The starting design is a 65-residue minibinder that lays two helices against its target, an Sm domain-containing protein from the TACK group of archaea.

Target sequence: MMPSNPLIKELNLLIDKEVTVELRDGSKLRGVLKAVDPSNLNLVLSDIMIGKDLYSKIVFSGENIRAIYLKAIKFDMSELRRRLERVFPKMVHYKVDERAIIVMDKFRVTEDGVEGEPGPILERVRRVYDDYMRELKGQV

Starting binder sequence: MTPADMYLAPLERFIEALRERPDDRELQANLADMAAEAIQTQKGNPAFLREFGRRLSDFLAEMAQ

Computed backbone of the complex, before any changes:
């Protein structure tokens, strides 16, 4: 039986998510949280760009950590619909009871992803979805 | 859903949009992607391919004016 600590539980939920780490000097670094020691906040970030160098992992001393941010993602189905409509004009409609956008009567888009017959059109629908998600997750 | 519903109706929608935004590269790329998929999925349907090709050719000729 593992003991349950609310702070440890919350820190574990951040594992494998893109976070922003604020350092004591006020600077902020963005990366994927791979590990954190809840007793001292020593942590490991991956996929960090510093200058032109991409680091696969960086270990930070908790003494230099002021805060760890996980940006709230507010999925806006109407905005995604507008993006899809621009690319597939008059071929997009919204099914309210399914909370799904339908493109060309055969591709289904929800918060969870894109479904449909594999092919170039599906990949373009997926690119619009992925671009929206990337922009949504990258906003500060 | 018929091949006409799946591809000819969208073709008309792309054509309408490209008349309004003829330099929209994303719409142009989407039309090309849809056309490629239509050709691949309908290669055993020559009546459809003739109609689809005719309509697309008419539009391209219209744009060349």
């Amino acid at each position: 039986m593992m003991p349950s600590n609310p702070l440890i539980k919350e820190l574990n939920l951040l594992i494998d998510k893109e976070v922003t780490v604020e350092l004591r000097d006020g600077s902020k670094l963005r990366g994927v949280l791979k590990a954190v020691d809840p007793s001292n906040l020593n942590l490991v970030l991956s996929d960090i760009m510093i200058g032109k160098d991409l680091y696969s992992k960086i270990v930070f001393s908790g003494e230099n950590i002021r805060a760890i941010y996980l940006k709230a993602i507010k999925f806006d189905m109407s905005e995604l619909r507008r993006r899809l409509e621009r690319v597939f004009p008059k071929m997009v409609h919204y099914k309210v009871d399914e909370r799904a956008i339908i493109v060309m009567d055969k591709f289904r888009v929800t918060e969870d992803g894109v479904e449909g017959e594999p092919g170039p059109i599906l990949e373009r629908v997926r690119r619009v979805y992925d671009d929206y998600m990337r922009e949504l997750k990258g906003q500060v | 859903m018929t091949p006409a519903d799946m591809y000819l109706a969208p073709l008309e929608r792309f054509i309408e949009a490209l008349r309004e935004r003829p330099d929209d590269r994303e719409l142009q790329a989407n039309l090309a992607d849809m056309a490629a998929e239509a050709i691949q999925t309908q290669k055993g349907n020559p009546a459809f391919l003739r109609e689809f090709g005719r309509r697309l050719s008419d539009f391209l000729a219209e744009m060349a004016q």

The binder's first helix rests on the target's P89, K90, M91 and M104. Its second runs past the target's V87, P120, I121 and R124, and the loop between them faces the target's R86. Residues numbered up to 65 are the binder's here, and higher numbers are the target's.

All structures and binding effects, however plausible, are computed rather than measured. Each round makes one substitution in the incumbent, the best design so far.

## Round 1: N30F

N30, in the binder's second helix, hydrogen-bonds to the target's V87 backbone and to R124, which it also leans against. What's the verdict on N30F? Unfavorable: weaker predicted binding, and the starting design stays.

The variant cannot be placed reliably on the target. Phenylalanine gives up the amide's hydrogen bonds and probably crowds a spot suited to a small polar group.

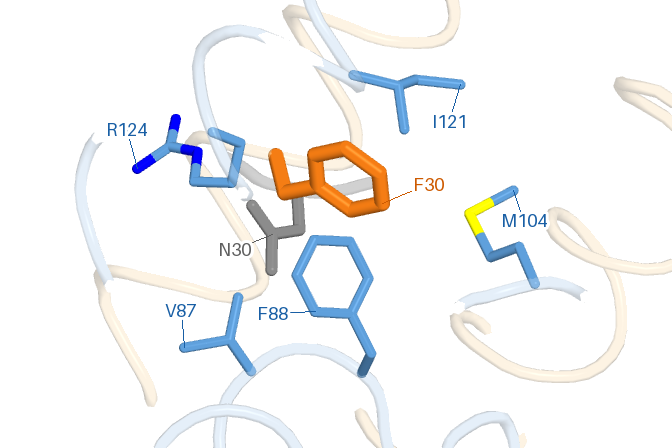
N30F near the target's V87, F88 and R124, with the old side chain in gray, the new in orange and target residues in blue. Here and below, any dashes link polar atoms that lie close in one sampled model; the text counts only contacts that most of the models share.

## Round 2: I39K

I39, also in the second helix, has no lasting contact with the target. Suppose I39K were present. Would this be a poorer binder? No, it is predicted to be about as good as before, and the incumbent stays.

Lysine finds no steady partner either, although the binder's M1 leaves the target's D105. Position 39 seems to lie outside the interface.

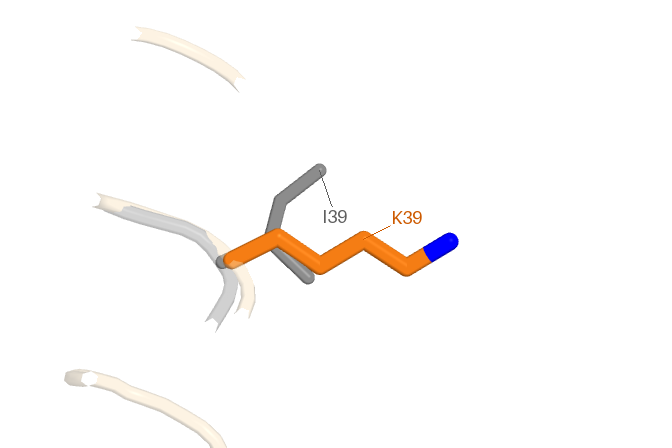
I39K, with no target residue close enough to be drawn.

## Round 3: A29S

A29, in the second helix, only grazes the target's R124. With A29S, is binding tightened or loosened? Seemingly neither, by the prediction, so alanine stays.

Serine does hydrogen-bond to R124, and N30 gains contact with V87. A bond at the edge of an interface may earn little because water already satisfies both partners.

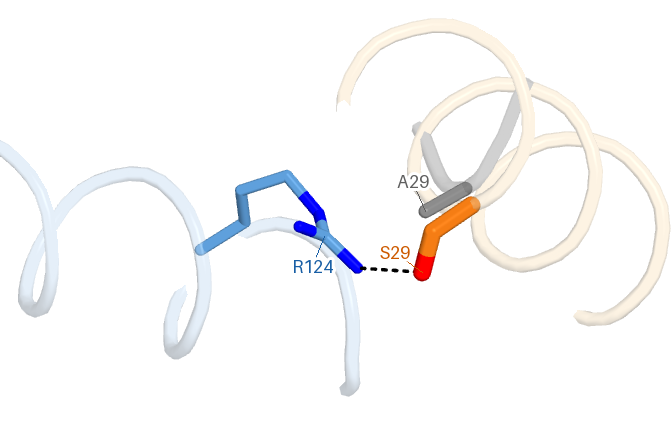
A29S beside the target's R124.

## Round 4: A17R

A17, in the first helix, sits against the target's P89. If the incumbent acquires A17R, which way would binding move? Downward, the prediction says, and the substitution is dropped.

No dependable binding arrangement emerges. A methyl group lets the helix approach the proline ring closely, whereas arginine probably needs too much room and brings positive charge near K90.

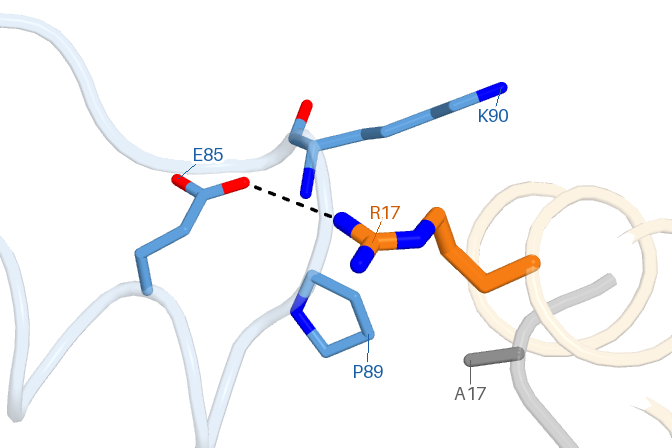
A17R near the target's E85, P89 and K90.

## Round 5: D24Y

D24, in the connecting loop, forms a salt bridge with the target's R86. What's the verdict on D24Y? Unfavorable: binding is predicted to weaken, so aspartate stays.

The variant's position on the target is uncertain. Tyrosine cannot supply the opposite charge, and the loop may also prefer a compact side chain.

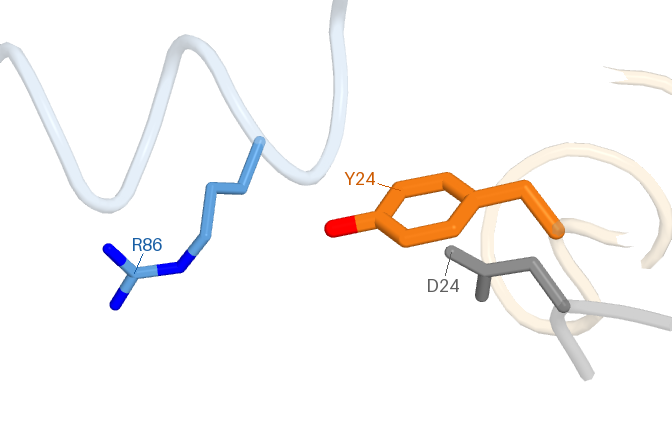
D24Y beside the target's R86.

## Round 6: E37V

E37, in the second helix, pairs with the target's K106, touches I121 and hydrogen-bonds to its backbone. Suppose E37V were present. Would this be a poorer binder? Yes, a poorer one as modelled, and the incumbent stands.

With no trustworthy placement, the cause is hard to assign. Valine removes the polar contacts, and being short and branched next to the backbone, it may offer neither the reach nor the helix stability to compensate.

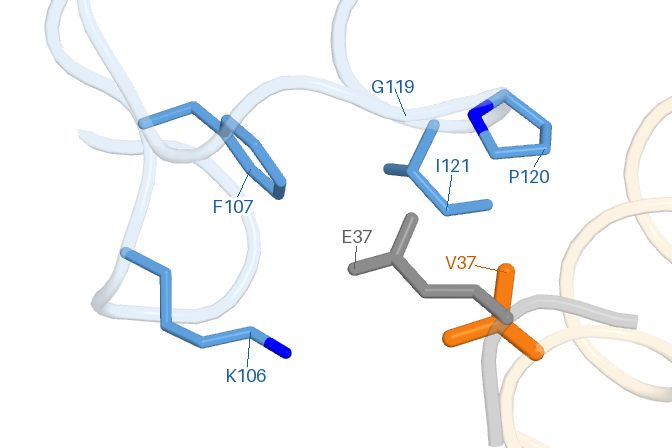
E37V near the target's K106, P120 and I121.

## Round 7: L27M

L27, early in the second helix, nestles against the target's V87 and P89. With L27M, is binding tightened or loosened? Loosened, by the look of the prediction, so leucine stays.

The model settles on no clear way of binding. Both side chains are hydrophobic, which suggests that shape matters: flexible methionine may fill the space less well than branched leucine.

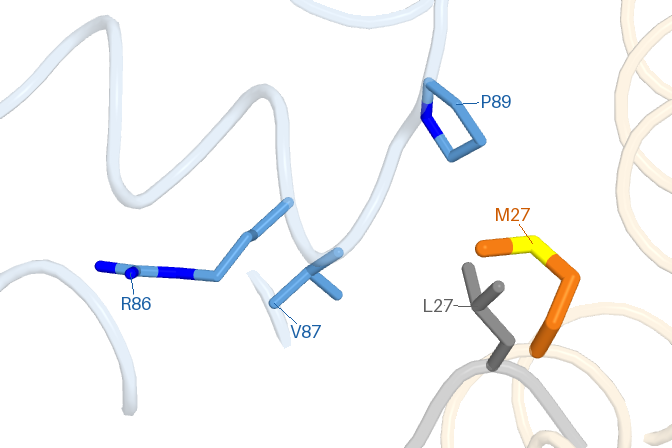
L27M near the target's R86, V87 and P89.

## Round 8: Y7Q

Y7, in the first helix, just brushes the target's K106. If the incumbent acquires Y7Q, which way would binding move? Most likely downward, as computed, and tyrosine is retained.

Again the binder cannot be positioned with confidence. So faint a contact hardly explains this, though the ring might help support the binder's own helices.

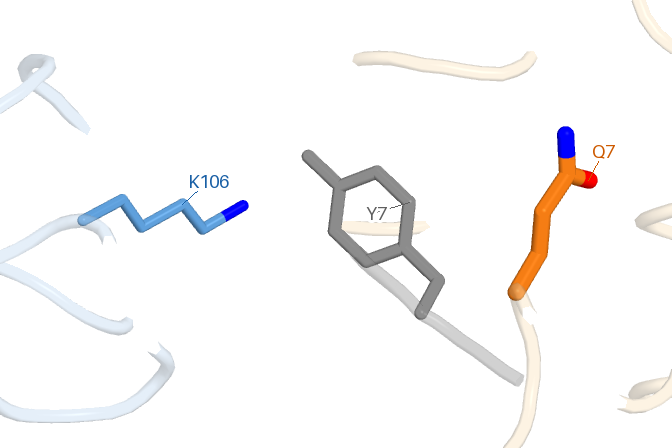
Y7Q beside the target's K106.

## Round 9: E37L

E37 still holds its salt bridge to the target's K106 and its contacts with I121. What's the verdict on E37L? Favorable: much stronger predicted binding, and this becomes the incumbent.

Leucine lies against P120, and the whole binder shifts. M6 reaches I121, while K90 trades its salt bridge with E16 for one with E20, keeping E16 alongside. The D24 bridge to R86 and the M1 contact with D105 disappear. Leucine is longer than valine and more comfortable in a helix, but the gain may owe as much to the new seating as to the side chain itself.

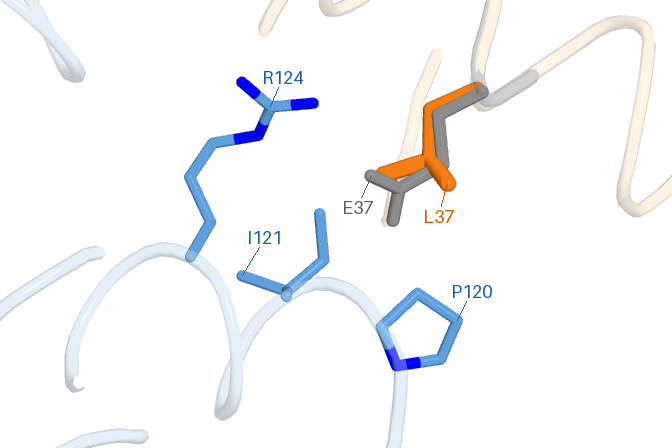
E37L near the target's P120, I121 and R124, with the old binder laid onto the new pose.

## Round 10: P10I

P10, in the first helix, touches the target's M91 and M104. Suppose P10I were present. Would this be a poorer binder? No, it is predicted to be a better one, and the incumbent now carries P10I/E37L.

Isoleucine keeps both methionines and also reaches F88. Elsewhere Y7 meets I121, F14 meets V87 and L27 meets R86, while N30 loses its packing against V87. The larger side chain probably fills this hydrophobic patch more completely.

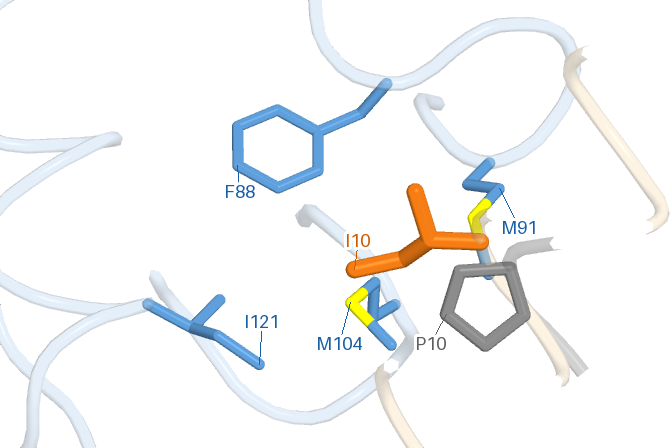
P10I among the target's F88, M91, M104 and I121.

## Round 11: E20K

E20, in the first helix, now makes a salt bridge with the target's K90. With E20K, is binding tightened or loosened? Loosened, according to the model, so glutamate stays.

The new lysine sits close to K90, and R13 loses contact with that same residue. Turning attraction into repulsion is the likely cost.

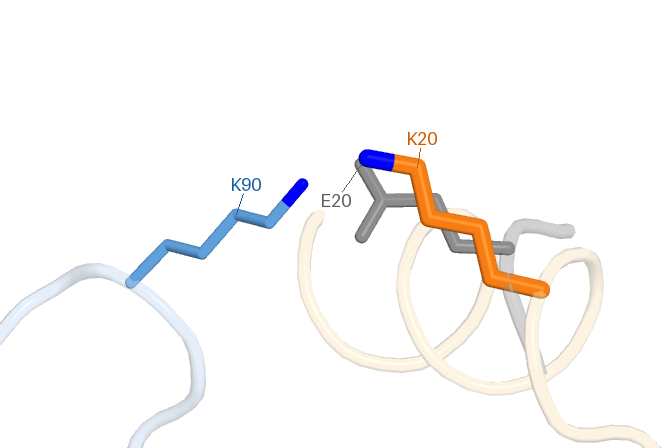
E20K beside the target's K90.

## Round 12: I10S

I10 rests among the target's F88, M91 and M104. If the incumbent acquires I10S, which way would binding move? Sharply downward, in the prediction, and isoleucine is kept.

No credible placement is found. Serine is small and polar, so it presumably leaves a gap and offers a hydroxyl to side chains that prefer hydrocarbon.

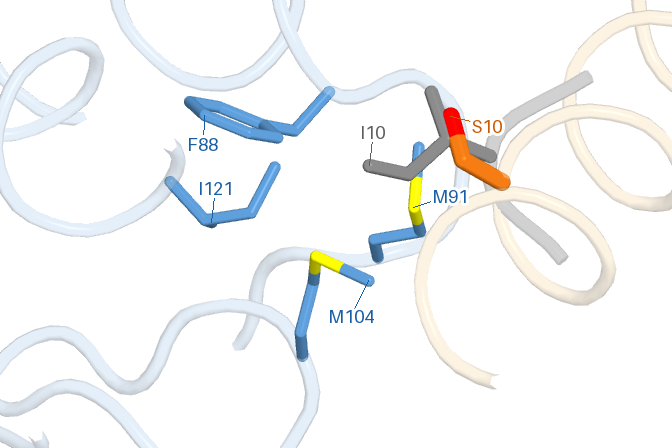
I10S among the target's F88, M91, M104 and I121.

## Round 13: Y7S

In the current arrangement, Y7 leans on the target's I121. What's the verdict on Y7S? Unfavorable: weaker computed binding, and the incumbent is unchanged.

Serine makes no lasting target contact, and M34 loses touch with F88. Together with Y7Q, this suggests that the position benefits from a broad ring that smaller polar residues cannot replace.

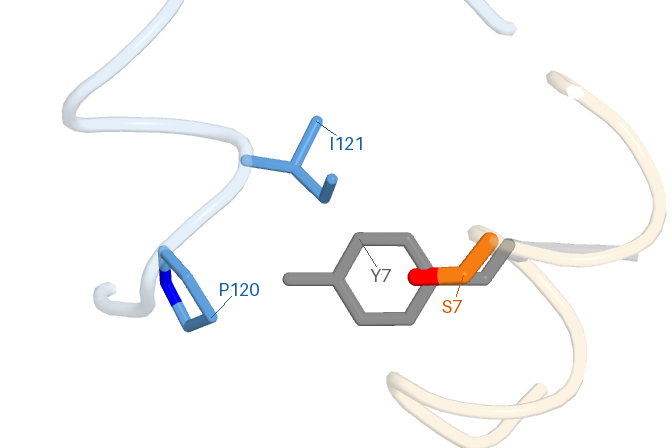
Y7S near the target's P120 and I121.

## Round 14: I10V

I10 spans the target's F88, M91 and M104, and valine is just one carbon shorter. Suppose I10V were present. Would this be a poorer binder? Yes, a far poorer one by prediction, so isoleucine stays.

Valine touches the methionines but misses F88. M6 also loses K106 and F14 loses V87, although M34 gains I121. Proline missed F88 too, so reaching that ring seems to matter more than simply removing proline from the helix.

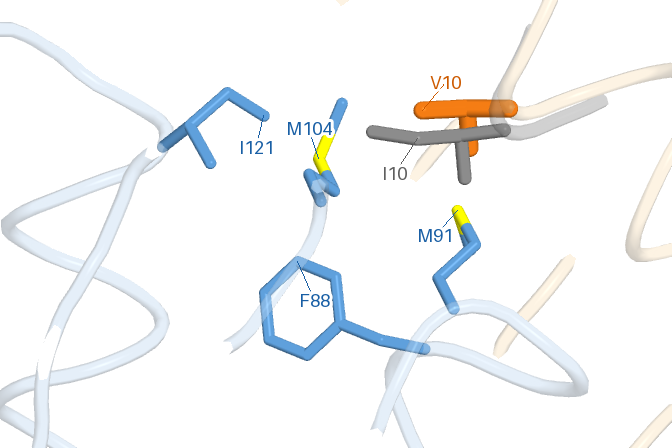
I10V among the target's F88, M91, M104 and I121.

## Round 15: M6Y

M6, in the first helix, fits against the target's M104, K106 and I121. With M6Y, is binding tightened or loosened? Greatly loosened, as modelled, and methionine remains.

Tyrosine keeps those neighbors and even adds a hydrogen bond to K106. However, I10 loses F88 and L27 loses R86. The rigid ring may prop the binder away from the target, costing more than the new bond returns.

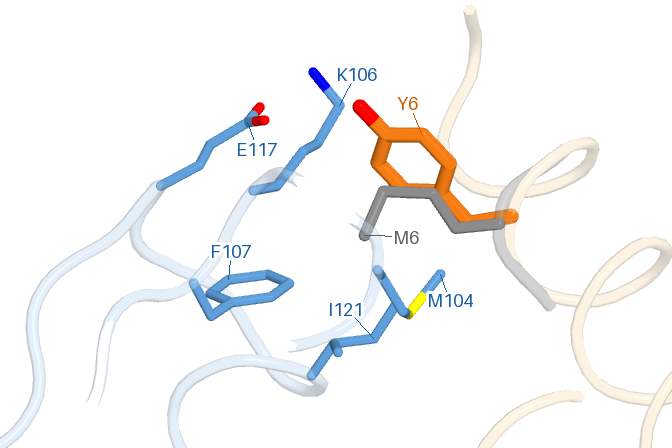
M6Y near the target's M104, K106, F107 and I121.

## Round 16: E16A

E16, in the first helix, lies alongside the target's K90 without a salt bridge. If the incumbent acquires E16A, which way would binding move? Steeply downward, the model suggests, and glutamate is kept.

Alanine still touches K90, so the local contacts do not explain the size of the drop. Losing negative charge near the lysine may contribute, as may I10 once more slipping off F88.

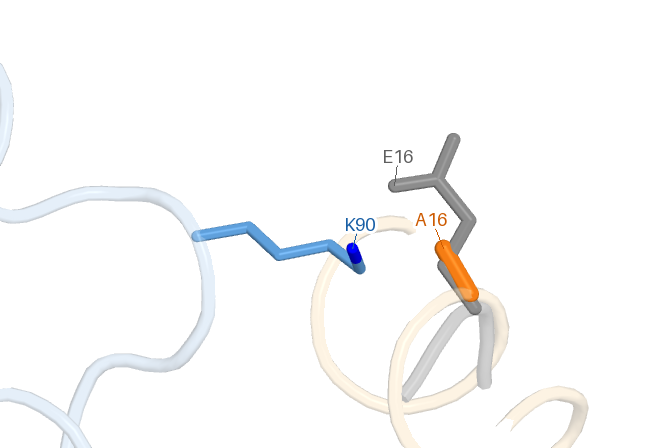
E16A beside the target's K90.

## Round 17: E26Y

E26, near the start of the second helix, rests against the target's R86 and forms a salt bridge with it. What's the verdict on E26Y? Unfavorable: weaker binding is expected, so the incumbent holds.

Tyrosine still touches R86 but cannot pair with its charge. L27 loses R86 and the binder's R21 moves away from it, while N30 regains V87. As with D24Y, an acid seems to serve this arginine better than a ring.

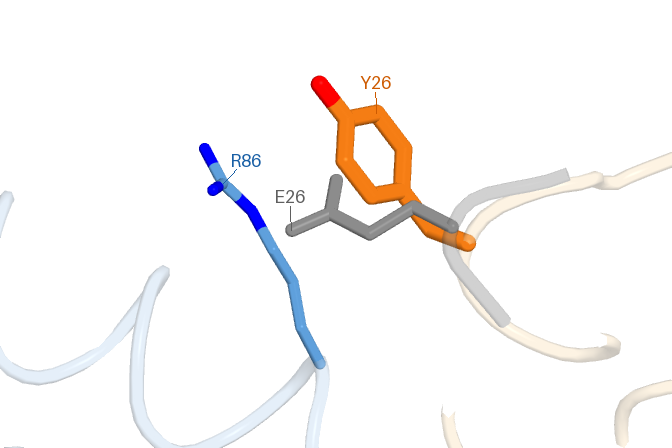
E26Y beside the target's R86.

## Round 18: L37E

L37 touches the target's P120, and L37E would restore the starting residue. Suppose it were present. Would this be a poorer binder? No, a better one in the prediction, and the new incumbent carries P10I alone.

Rather than returning to K106, glutamate lies along R124 and forms salt bridges with R124 and R127. P3 and Y7 meet P120, and I10 gains I121. R13 loses K90, M34 loses F88 and T41 loses P120.

Why should the preference of round 9 reverse? Position 10 is the only sequence difference between the two comparisons. With isoleucine there, the binder apparently sits so that glutamate can reach the arginines.

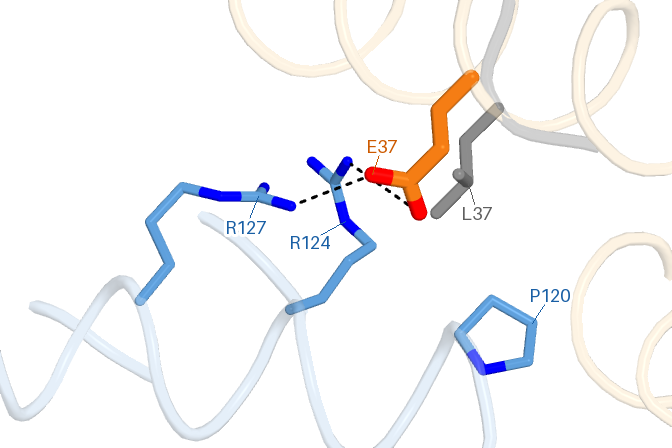
L37E near the target's P120, R124 and R127.

## Round 19: E37W

E37 now lies along the target's R124, pairing with both it and R127. With E37W, is binding tightened or loosened? Loosened a great deal, by the look of the prediction, so glutamate stays.

Tryptophan contacts I121 and R124 but forfeits the salt bridges. P3 and Y7 lose P120 and I10 loses I121, although R13 recovers K90. Since uncharged leucine can serve here, bulk probably adds to the cost by displacing the first helix.

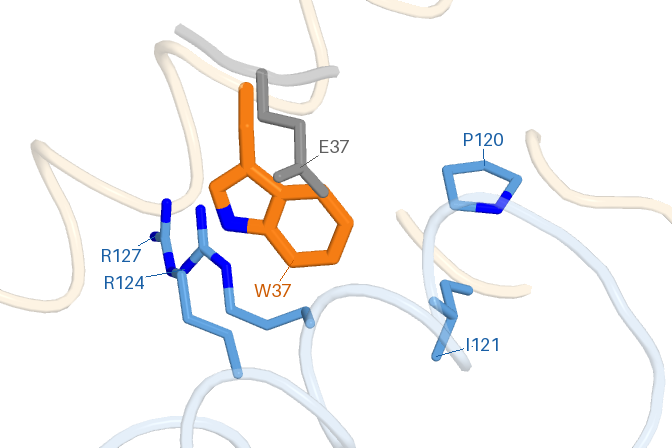
E37W near the target's P120, I121, R124 and R127.

## What this target wants

The best design overall is the incumbent from round 18. It differs from the start only by P10I, yet is predicted to bind far better, with a confidently modelled interface.

Final binder sequence: MTPADMYLAILERFIEALRERPDDRELQANLADMAAEAIQTQKGNPAFLREFGRRLSDFLAEMAQ

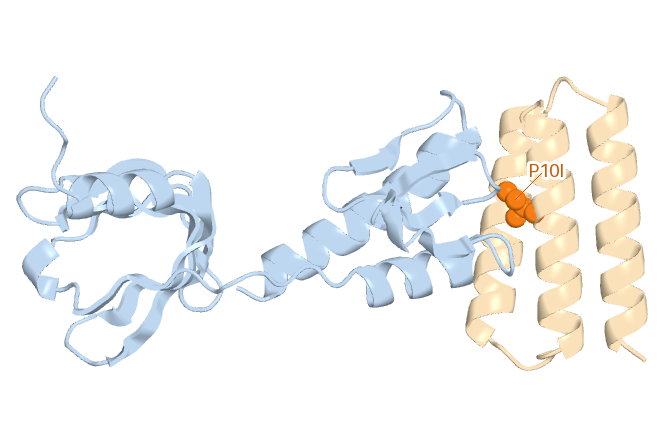
The whole final complex, with the target in pale blue, the binder in pale orange and the side chain that differs from the start as orange spheres.

The predictions favor a closely fitted hydrophobic center. Binder position 10 wants isoleucine's reach across the target's F88, M91, M104 and I121, which proline, valine and serine do not match. Beside it, they favor flexible methionine at 6 and an aromatic ring at 7, against P120 and I121. F14, whose replacement is untested, covers V87 and P89. Small alanine is preferred at 17, leucine at 27 and asparagine at 30, where it ends up hydrogen-bonding to the target's R86 backbone.

Around that center, the predictions favor acids facing the target's positive charges: E16 and E20 by K90, D24 and E26 by R86, and, once I10 is in place, E37 by R124 and R127. Positions 29 and 39 appear indifferent to the substitutions tried.

They argue against positive charge near K90, against trading those acids for rings, and against bulky replacements at 6, 17, 30 or 37. Above all, they disfavor changes that pull I10 off F88, even when a new hydrogen bond comes in exchange.